Nanobody design review: a rhodanese-like domain target

The starting design was a nanobody set against a rhodanese-like domain-containing protein from Saccharothrix syringae, meeting it with all three CDR loops and part of the framework. Every structure and change in binding described here was computed, and none was measured.

Target sequence: MPGVKREVPEISVSEVARRLPELTLLDANPARRYAKGHVPGAVLVDPAAVGEVLPDDRSTALVFYCRDRSCGAAPAAARRAMALGYDNVHVMRDGIDGWERSGGPVSTD

Starting nanobody, numbered sequentially: EVQLVESGGGLVQTGDSLRLSCAASGSTSNINAMAWFRQAPGKQRELVARVLRSGSAKYADFAKVRFTISRDTAKQTVYLQMSSLRPEDTAVYYCAVSQDGESYWGQGTQVTVSS

Here is the predicted structure of the unmutated complex.
């Protein structure tokens, strides 16, 4: 397949905010950072063990994020989800830092 | 456009149960998800539970055992059954709906749990 790169579609912070009730957010930050604050409803995910926390429905809208655009954990986790057959996967590349910068609410639960 | 009306809030005692309702009206033909969020005074809004069009539900950790979200698709109404209420559940509870790339929010209903 020519041109196959490990590119994952991106989704903006503003679109995540608009669609928050329908999106399943996966936080690929370290557990300590997740505990300090995450997008409301986000589930902590280990990029090496993505399948352990994903919903059974492979068409669920998944959004992975980590700290900011320099962080590779979210794209890596997203690619693993795609390899497991999930067909609606995006990365919020600006991460939790971008979310907070735009005024998005942050949960510790 | 979607309009949301929450009801069912009130003052209750620790250990009580309460059922919140949220009816969606207007252009409701393409709702993808319905959800409950809450916000206590001085705190940020947090997810309580959401249910997708598929029927798949997701809960915050604090809600997994004590709360149940359900949806009546014929009435376009989402419910939150809350049991074993505690003072820390005191908050304004907001209904939220996702449709066509947008979210809509109710005005909120107050739940106050006294000791």
């Amino acid at each position: 397949m020519p041109g196959v790169k490990r590119e994952v579609p991106e989704i903006s912070v503003s679109e995540v905010a608009r669609r928050l009730p329908e999106l399943t957010l996966l936080d690929a930050n370290p557990a300590r950072r997740y505990a300090k604050g995450h997008v409301p409803g986000a589930v902590l995910v280990d990029p090496a063990a993505v399948g352990e926390v994903l919903p059974d429905d492979r068409s669920t809208a998944l959004v992975f994020y980590c700290r900011d655009r320099s962080c590779g954990a979210a794209p890596a986790a997203a690619r693993r989800a795609m390899a497991l057959g999930y067909d609606n996967v995006h990365v919020m590349r600006d991460g939790i830092d971008g979310w907070e910068r735009s005024g998005g609410p942050v949960s510790t639960d | 456009e979607v309009q949301l009306v929450e009801s069912g809030g009130g003052l209750v005692q620790t250990g009580d149960s309460l059922r919140l309702s949220c009816a969606a009206s207007g252009s409701t033909s393409n709702i993808n998800a319905m959800a409950w969020f809450r916000q206590a005074p001085g705190k940020q809004r947090e997810l309580v539970a959401r249910v997708l069009r598929s029927g798949s539900a997701k809960y915050a950790d604090f809600a997994k055992v004590r709360f149940t979200i359900s949806r009546d698709t014929a009435k376009q109404t989402v419910y939150l059954q809350m049991s074993s209420l505690r003072p820390e559940d005191t908050a304004v509870y907001y209904c939220a709906v996702s449709q066509d790339g947008e979210s809509y929010w109710g005005q909120g209903t107050q739940v106050t749990v006294s000791s």

The loops gathered around the target's helical stretch from Ala17 to Glu22, where binder Glu102 formed a salt bridge with target Arg18. In the framework, Phe37 lay against target Leu20, Leu47 against target Pro40 and Gly41, and Phe62 against target Asp109, which also had the like charge of binder Glu46 nearby. Binder Gln44 hydrogen-bonded to the backbone of target Val106.

Trial 1 was Ser98Gly in CDR3, where the serine rested against target Pro21 and Glu22. Predicted affinity decreased sharply. The model could not place the variant reliably, perhaps because glycine gave up that packing and loosened the loop.

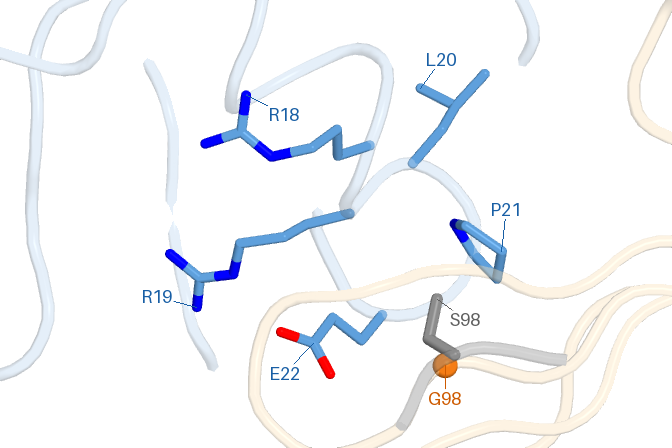
Ser98Gly beside target Arg18 to Glu22, with the old side chain gray, the new residue orange and the target blue. Throughout, dashed lines are the polar contacts of just the one model drawn; a bond that most other predictions lack is treated as absent in the text.

Trial 2 combined Ser98Leu/Gly101Leu/Ser103Val. Both serines touched target Pro21, Ser103 also hydrogen-bonded to the backbone of target Arg18, and Gly101 grazed target Arg18 and Arg19. The result was a large predicted loss. No dependable arrangement emerged; larger nonpolar side chains may have crowded the helix, though no single swap could be blamed.

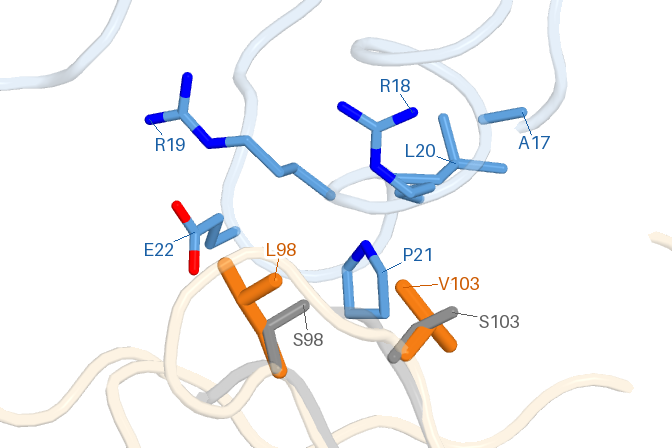
Ser103Val and Ser98Leu laid onto the earlier pose, near target Ala17 to Glu22.

Trial 3 was Arg50Val/Ala96Gln/Gly101Tyr. Arg50, in CDR2, hydrogen-bonded to target Thr24 and the backbones of target Pro21 and Leu23, while Ala96 and Gly101 only brushed the helix. The set was predicted to weaken binding greatly. Its placement was uncertain. Valine cannot make arginine's side-chain hydrogen bonds, but the other swaps may also have contributed.

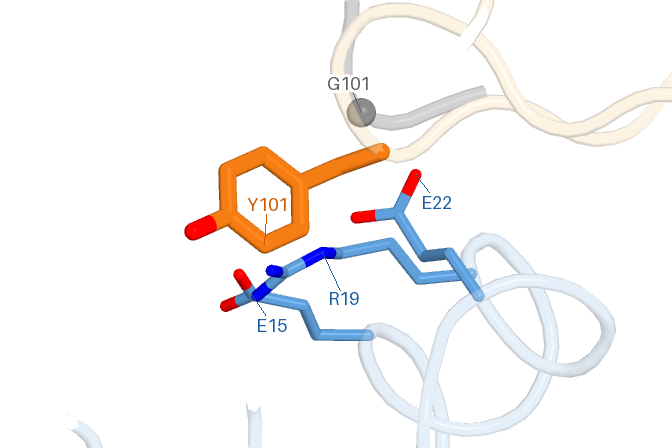
Gly101Tyr overlaid on the earlier pose, with target Glu15, Arg19 and Glu22.

Trial 4, Asn32Met/Arg50Tyr/Gly101Met, changed two of those positions along with CDR1's Asn32, which touched and hydrogen-bonded to target Glu22. By the model, this variant was far less likely to bind. There was no trustworthy complex to inspect, so lost polar contacts were only a plausible cause.

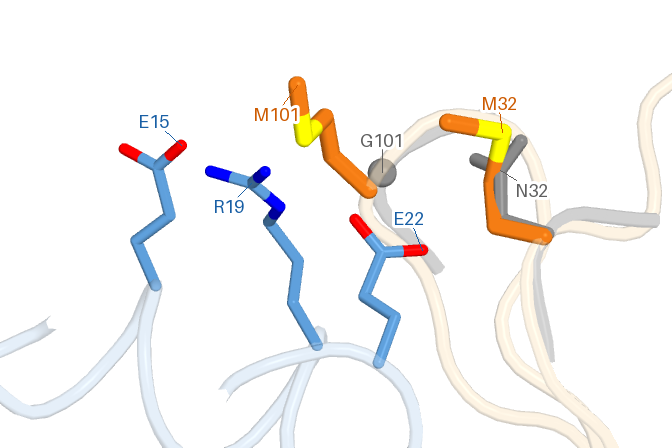
Gly101Met and Asn32Met overlaid on the earlier pose, with target Glu15, Arg19 and Glu22.

Trial 5 was Arg50Lys/Ala96Ser/Gln99Thr, replacing the hydrogen-bonding arginine and two residues in faint contact with target Pro21 and Glu22, respectively. The combination was expected to hurt badly. The nanobody had no clear placement despite keeping its charge, hinting that arginine's shape mattered, although the accompanying swaps clouded that reading.

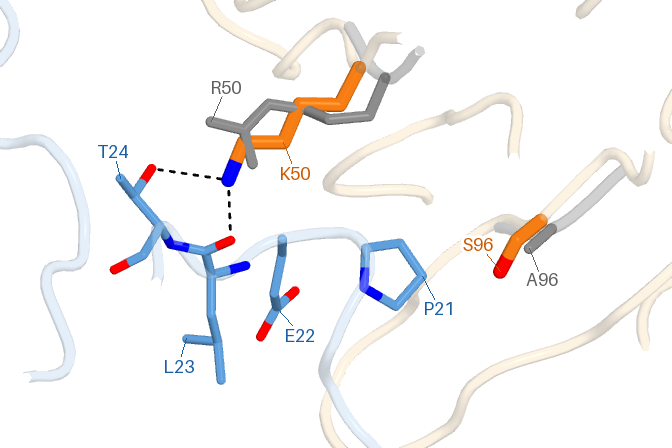
Arg50Lys and Ala96Ser beside target Pro21 to Thr24.

Trial 6 made the swap Leu52Ile in CDR2, where leucine leaned on target Glu22. A large predicted loss followed. New contacts could not be read with confidence. Isoleucine branches closer to the backbone, which may have spoiled the fit even at equal size.

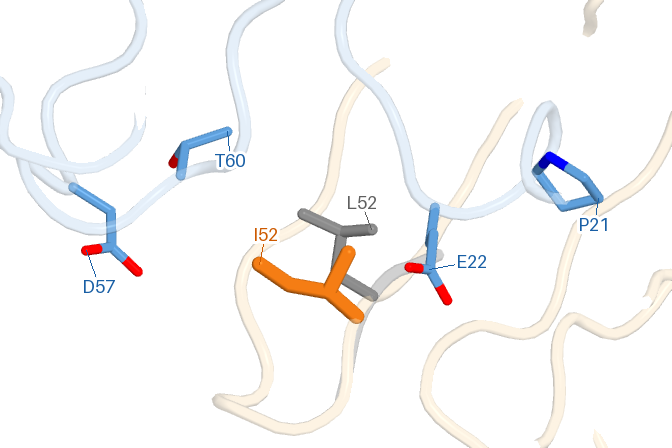
Leu52Ile with target Pro21, Glu22, Asp57 and Thr60.

Trial 7, Asn32Lys, replaced the asparagine that hydrogen-bonded to target Glu22. Predicted affinity increased, and the variant became the current lead. Lysine still lay against the glutamate but made no hydrogen bond. Its positive charge probably suited this acidic neighbor, although no salt bridge appeared.

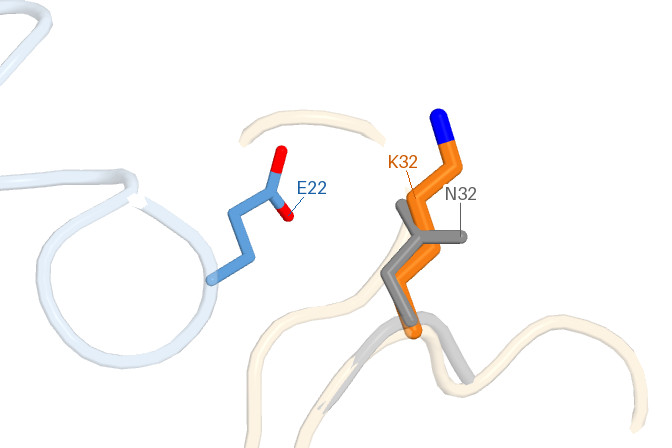
Asn32Lys beside target Glu22.

Trial 8 added Gln99Arg to the current lead, in which Gln99 had no lasting contact with the target. The swap was predicted to weaken binding substantially. Arginine found no steady partner either, and binder Phe62 lost its contact with target Asp109. The nanobody may have shifted, but the local contacts did not explain the loss.

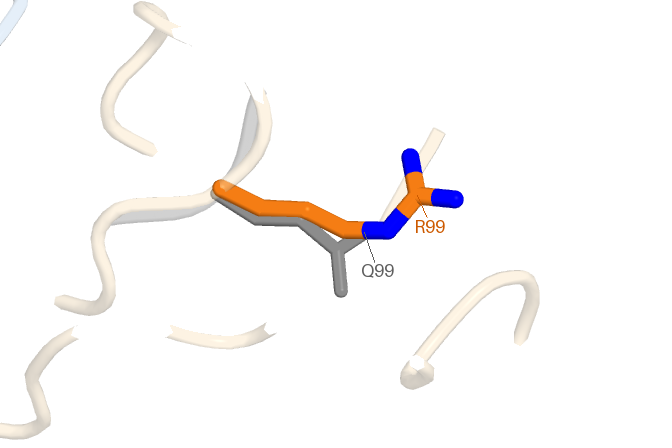
Gln99Arg, with no target residue close enough to draw.

Trial 9 was Ser29Phe, at a CDR1 position with no consistent hold on the target. Predicted affinity decreased. Phenylalanine was equally unengaged, so the contacts offered no reason.

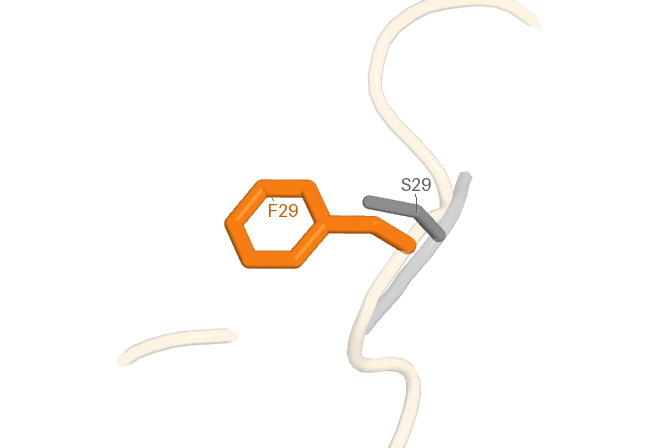
Ser29Phe, with no target residue within drawing range.

Trial 10 was Ser98Asn. In the current lead, the serine touched target Pro21 and Glu22 and hydrogen-bonded to the latter's backbone. The model judged the variant much less likely to bind and could not position it reliably. Alongside the glycine result, this suggested that the site needed a side chain both small and polar.

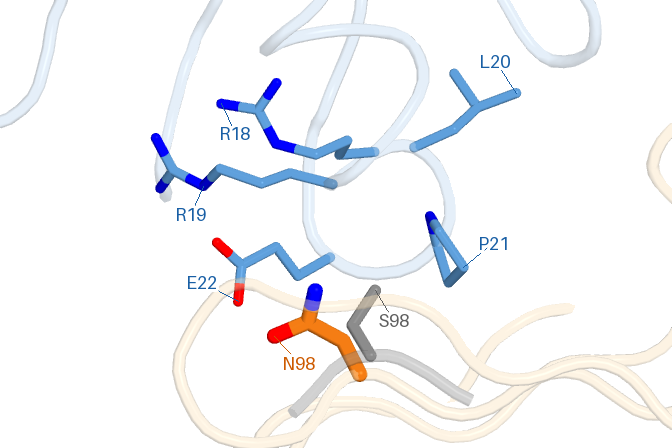
Ser98Asn near target Arg18 to Glu22.

Trial 11 made Arg50Lys alone, replacing the side chain bonded to target Pro21, Leu23 and Thr24. The predicted loss was large, and no convincing complex remained. Positive charge was apparently insufficient: lysine's single amine probably could not span the acceptors reached by arginine's broad guanidinium group.

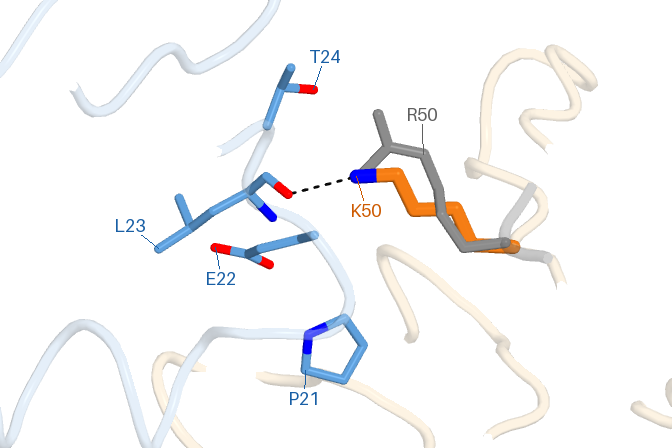
Arg50Lys beside target Pro21 to Thr24.

Trial 12 combined Ser29Phe/Lys58Leu/Gln99Arg. Of the old residues, only CDR2's Lys58 engaged the target, through a hydrogen bond to the backbone of Gly41. The set was predicted to strengthen binding and joined Lys32 in the current lead. Leu58 lightly brushed target Gly41 and Val43, binder Arg50 gained packing against target Pro21, and binder Phe29 and Arg99 still lacked steady partners. Leucine may have suited that nonpolar patch, since the other two swaps had each brought a predicted loss alone. It was never tried separately, however, so the gain belonged to the combination.

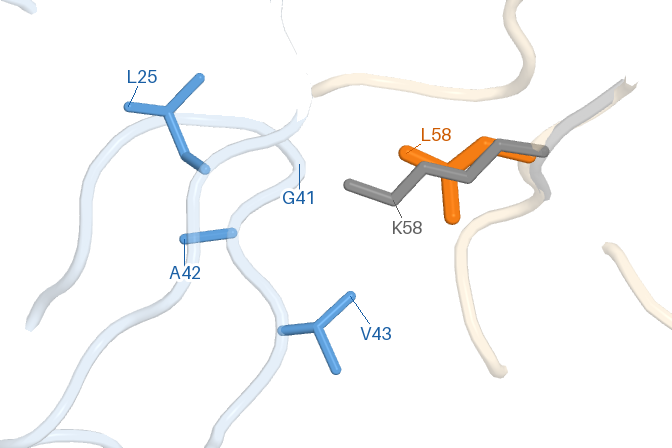
Lys58Leu with target Leu25, Gly41, Ala42 and Val43.

Trial 13 was Arg50Phe, at an arginine that now pressed against target Pro21 while retaining its hydrogen bonds. Predicted affinity decreased steeply. The model found no secure placement. A phenyl ring could offer packing, but presumably nothing to replace those bonds.

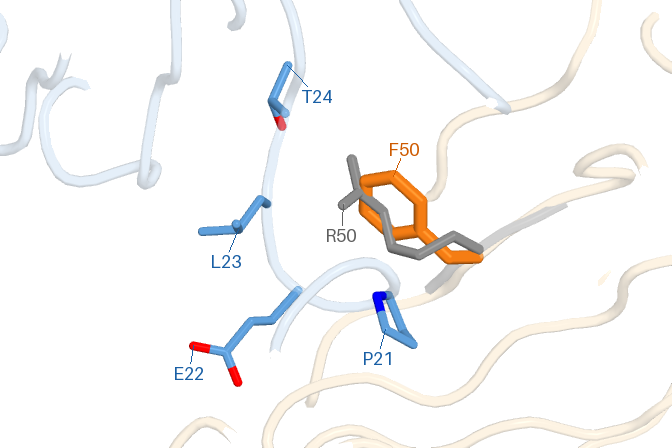
Arg50Phe laid onto the earlier pose, beside target Pro21 to Thr24.

Trial 14, Ser98Arg, replaced the serine that touched target Glu22 and hydrogen-bonded to its backbone. It was expected to hurt severely, and the resulting arrangement was unreliable. Arginine was probably too bulky here, whatever its attraction to the glutamate.

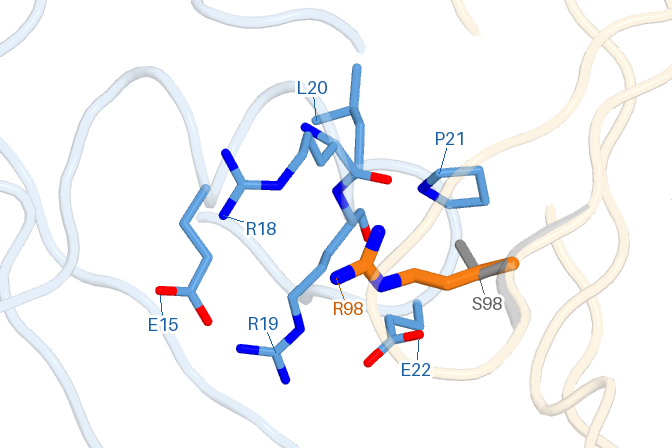
Ser98Arg laid onto the earlier pose, with target Glu15 and Arg18 to Glu22.

Trial 15 was Arg50Gly, at the residue linking target Pro21, Leu23 and Thr24. This produced a large predicted loss, with no well-defined complex. Since removing the side chain fared poorly too, the earlier losses here more likely reflected missing arginine contacts than crowding.

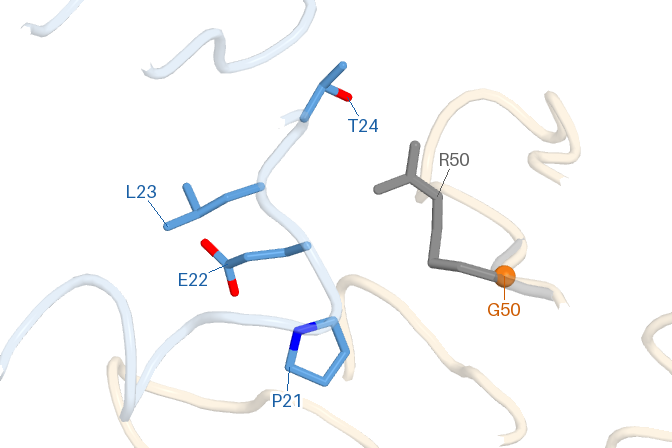
Arg50Gly overlaid on the earlier pose, beside target Pro21 to Thr24.

Trial 16 was Val97Trp in CDR3, where valine just reached target Pro21. The swap was predicted to weaken binding. Tryptophan made no steady contact, and binder Ser98 traded its hydrogen bond with the backbone of target Glu22 for one with the side chain. The large ring may have nudged the loop.

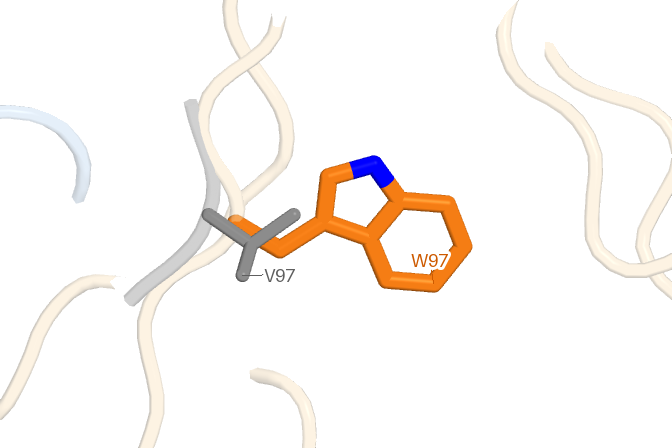
Val97Trp, with no target residue near enough to show.

The best design overall came from trial 12 and carried Ser29Phe/Asn32Lys/Lys58Leu/Gln99Arg. By the model, it was far more likely to bind than the starting design, and its interface was predicted with confidence.

Final sequence: EVQLVESGGGLVQTGDSLRLSCAASGSTFNIKAMAWFRQAPGKQRELVARVLRSGSALYADFAKVRFTISRDTAKQTVYLQMSSLRPEDTAVYYCAVSRDGESYWGQGTQVTVSS

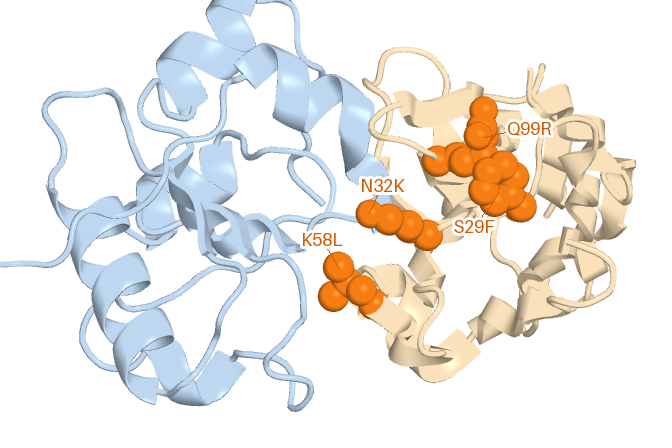
The final complex, with the target pale blue, the binder pale orange and side chains changed from the start as orange spheres.

The predictions favored a binder built around target Arg18 to Thr24. On the binder, they called for arginine at 50 to hydrogen-bond at the helix end, a small hydroxyl-bearing serine at 98, and leucine rather than isoleucine at 52. Lysine was preferred to asparagine at 32, beside target Glu22, while leucine at 58 was supported only together with Phe29 and Arg99. Binder Glu102 and Ser103 held target Arg18, and binder Ala33, Phe37, Gln44 and Leu47 completed the interface, though none of these was tested alone. The predictions argued against replacing Arg50, even with lysine, against shrinking or enlarging Ser98, and against adding bulk on its own at 29, 97 or 99.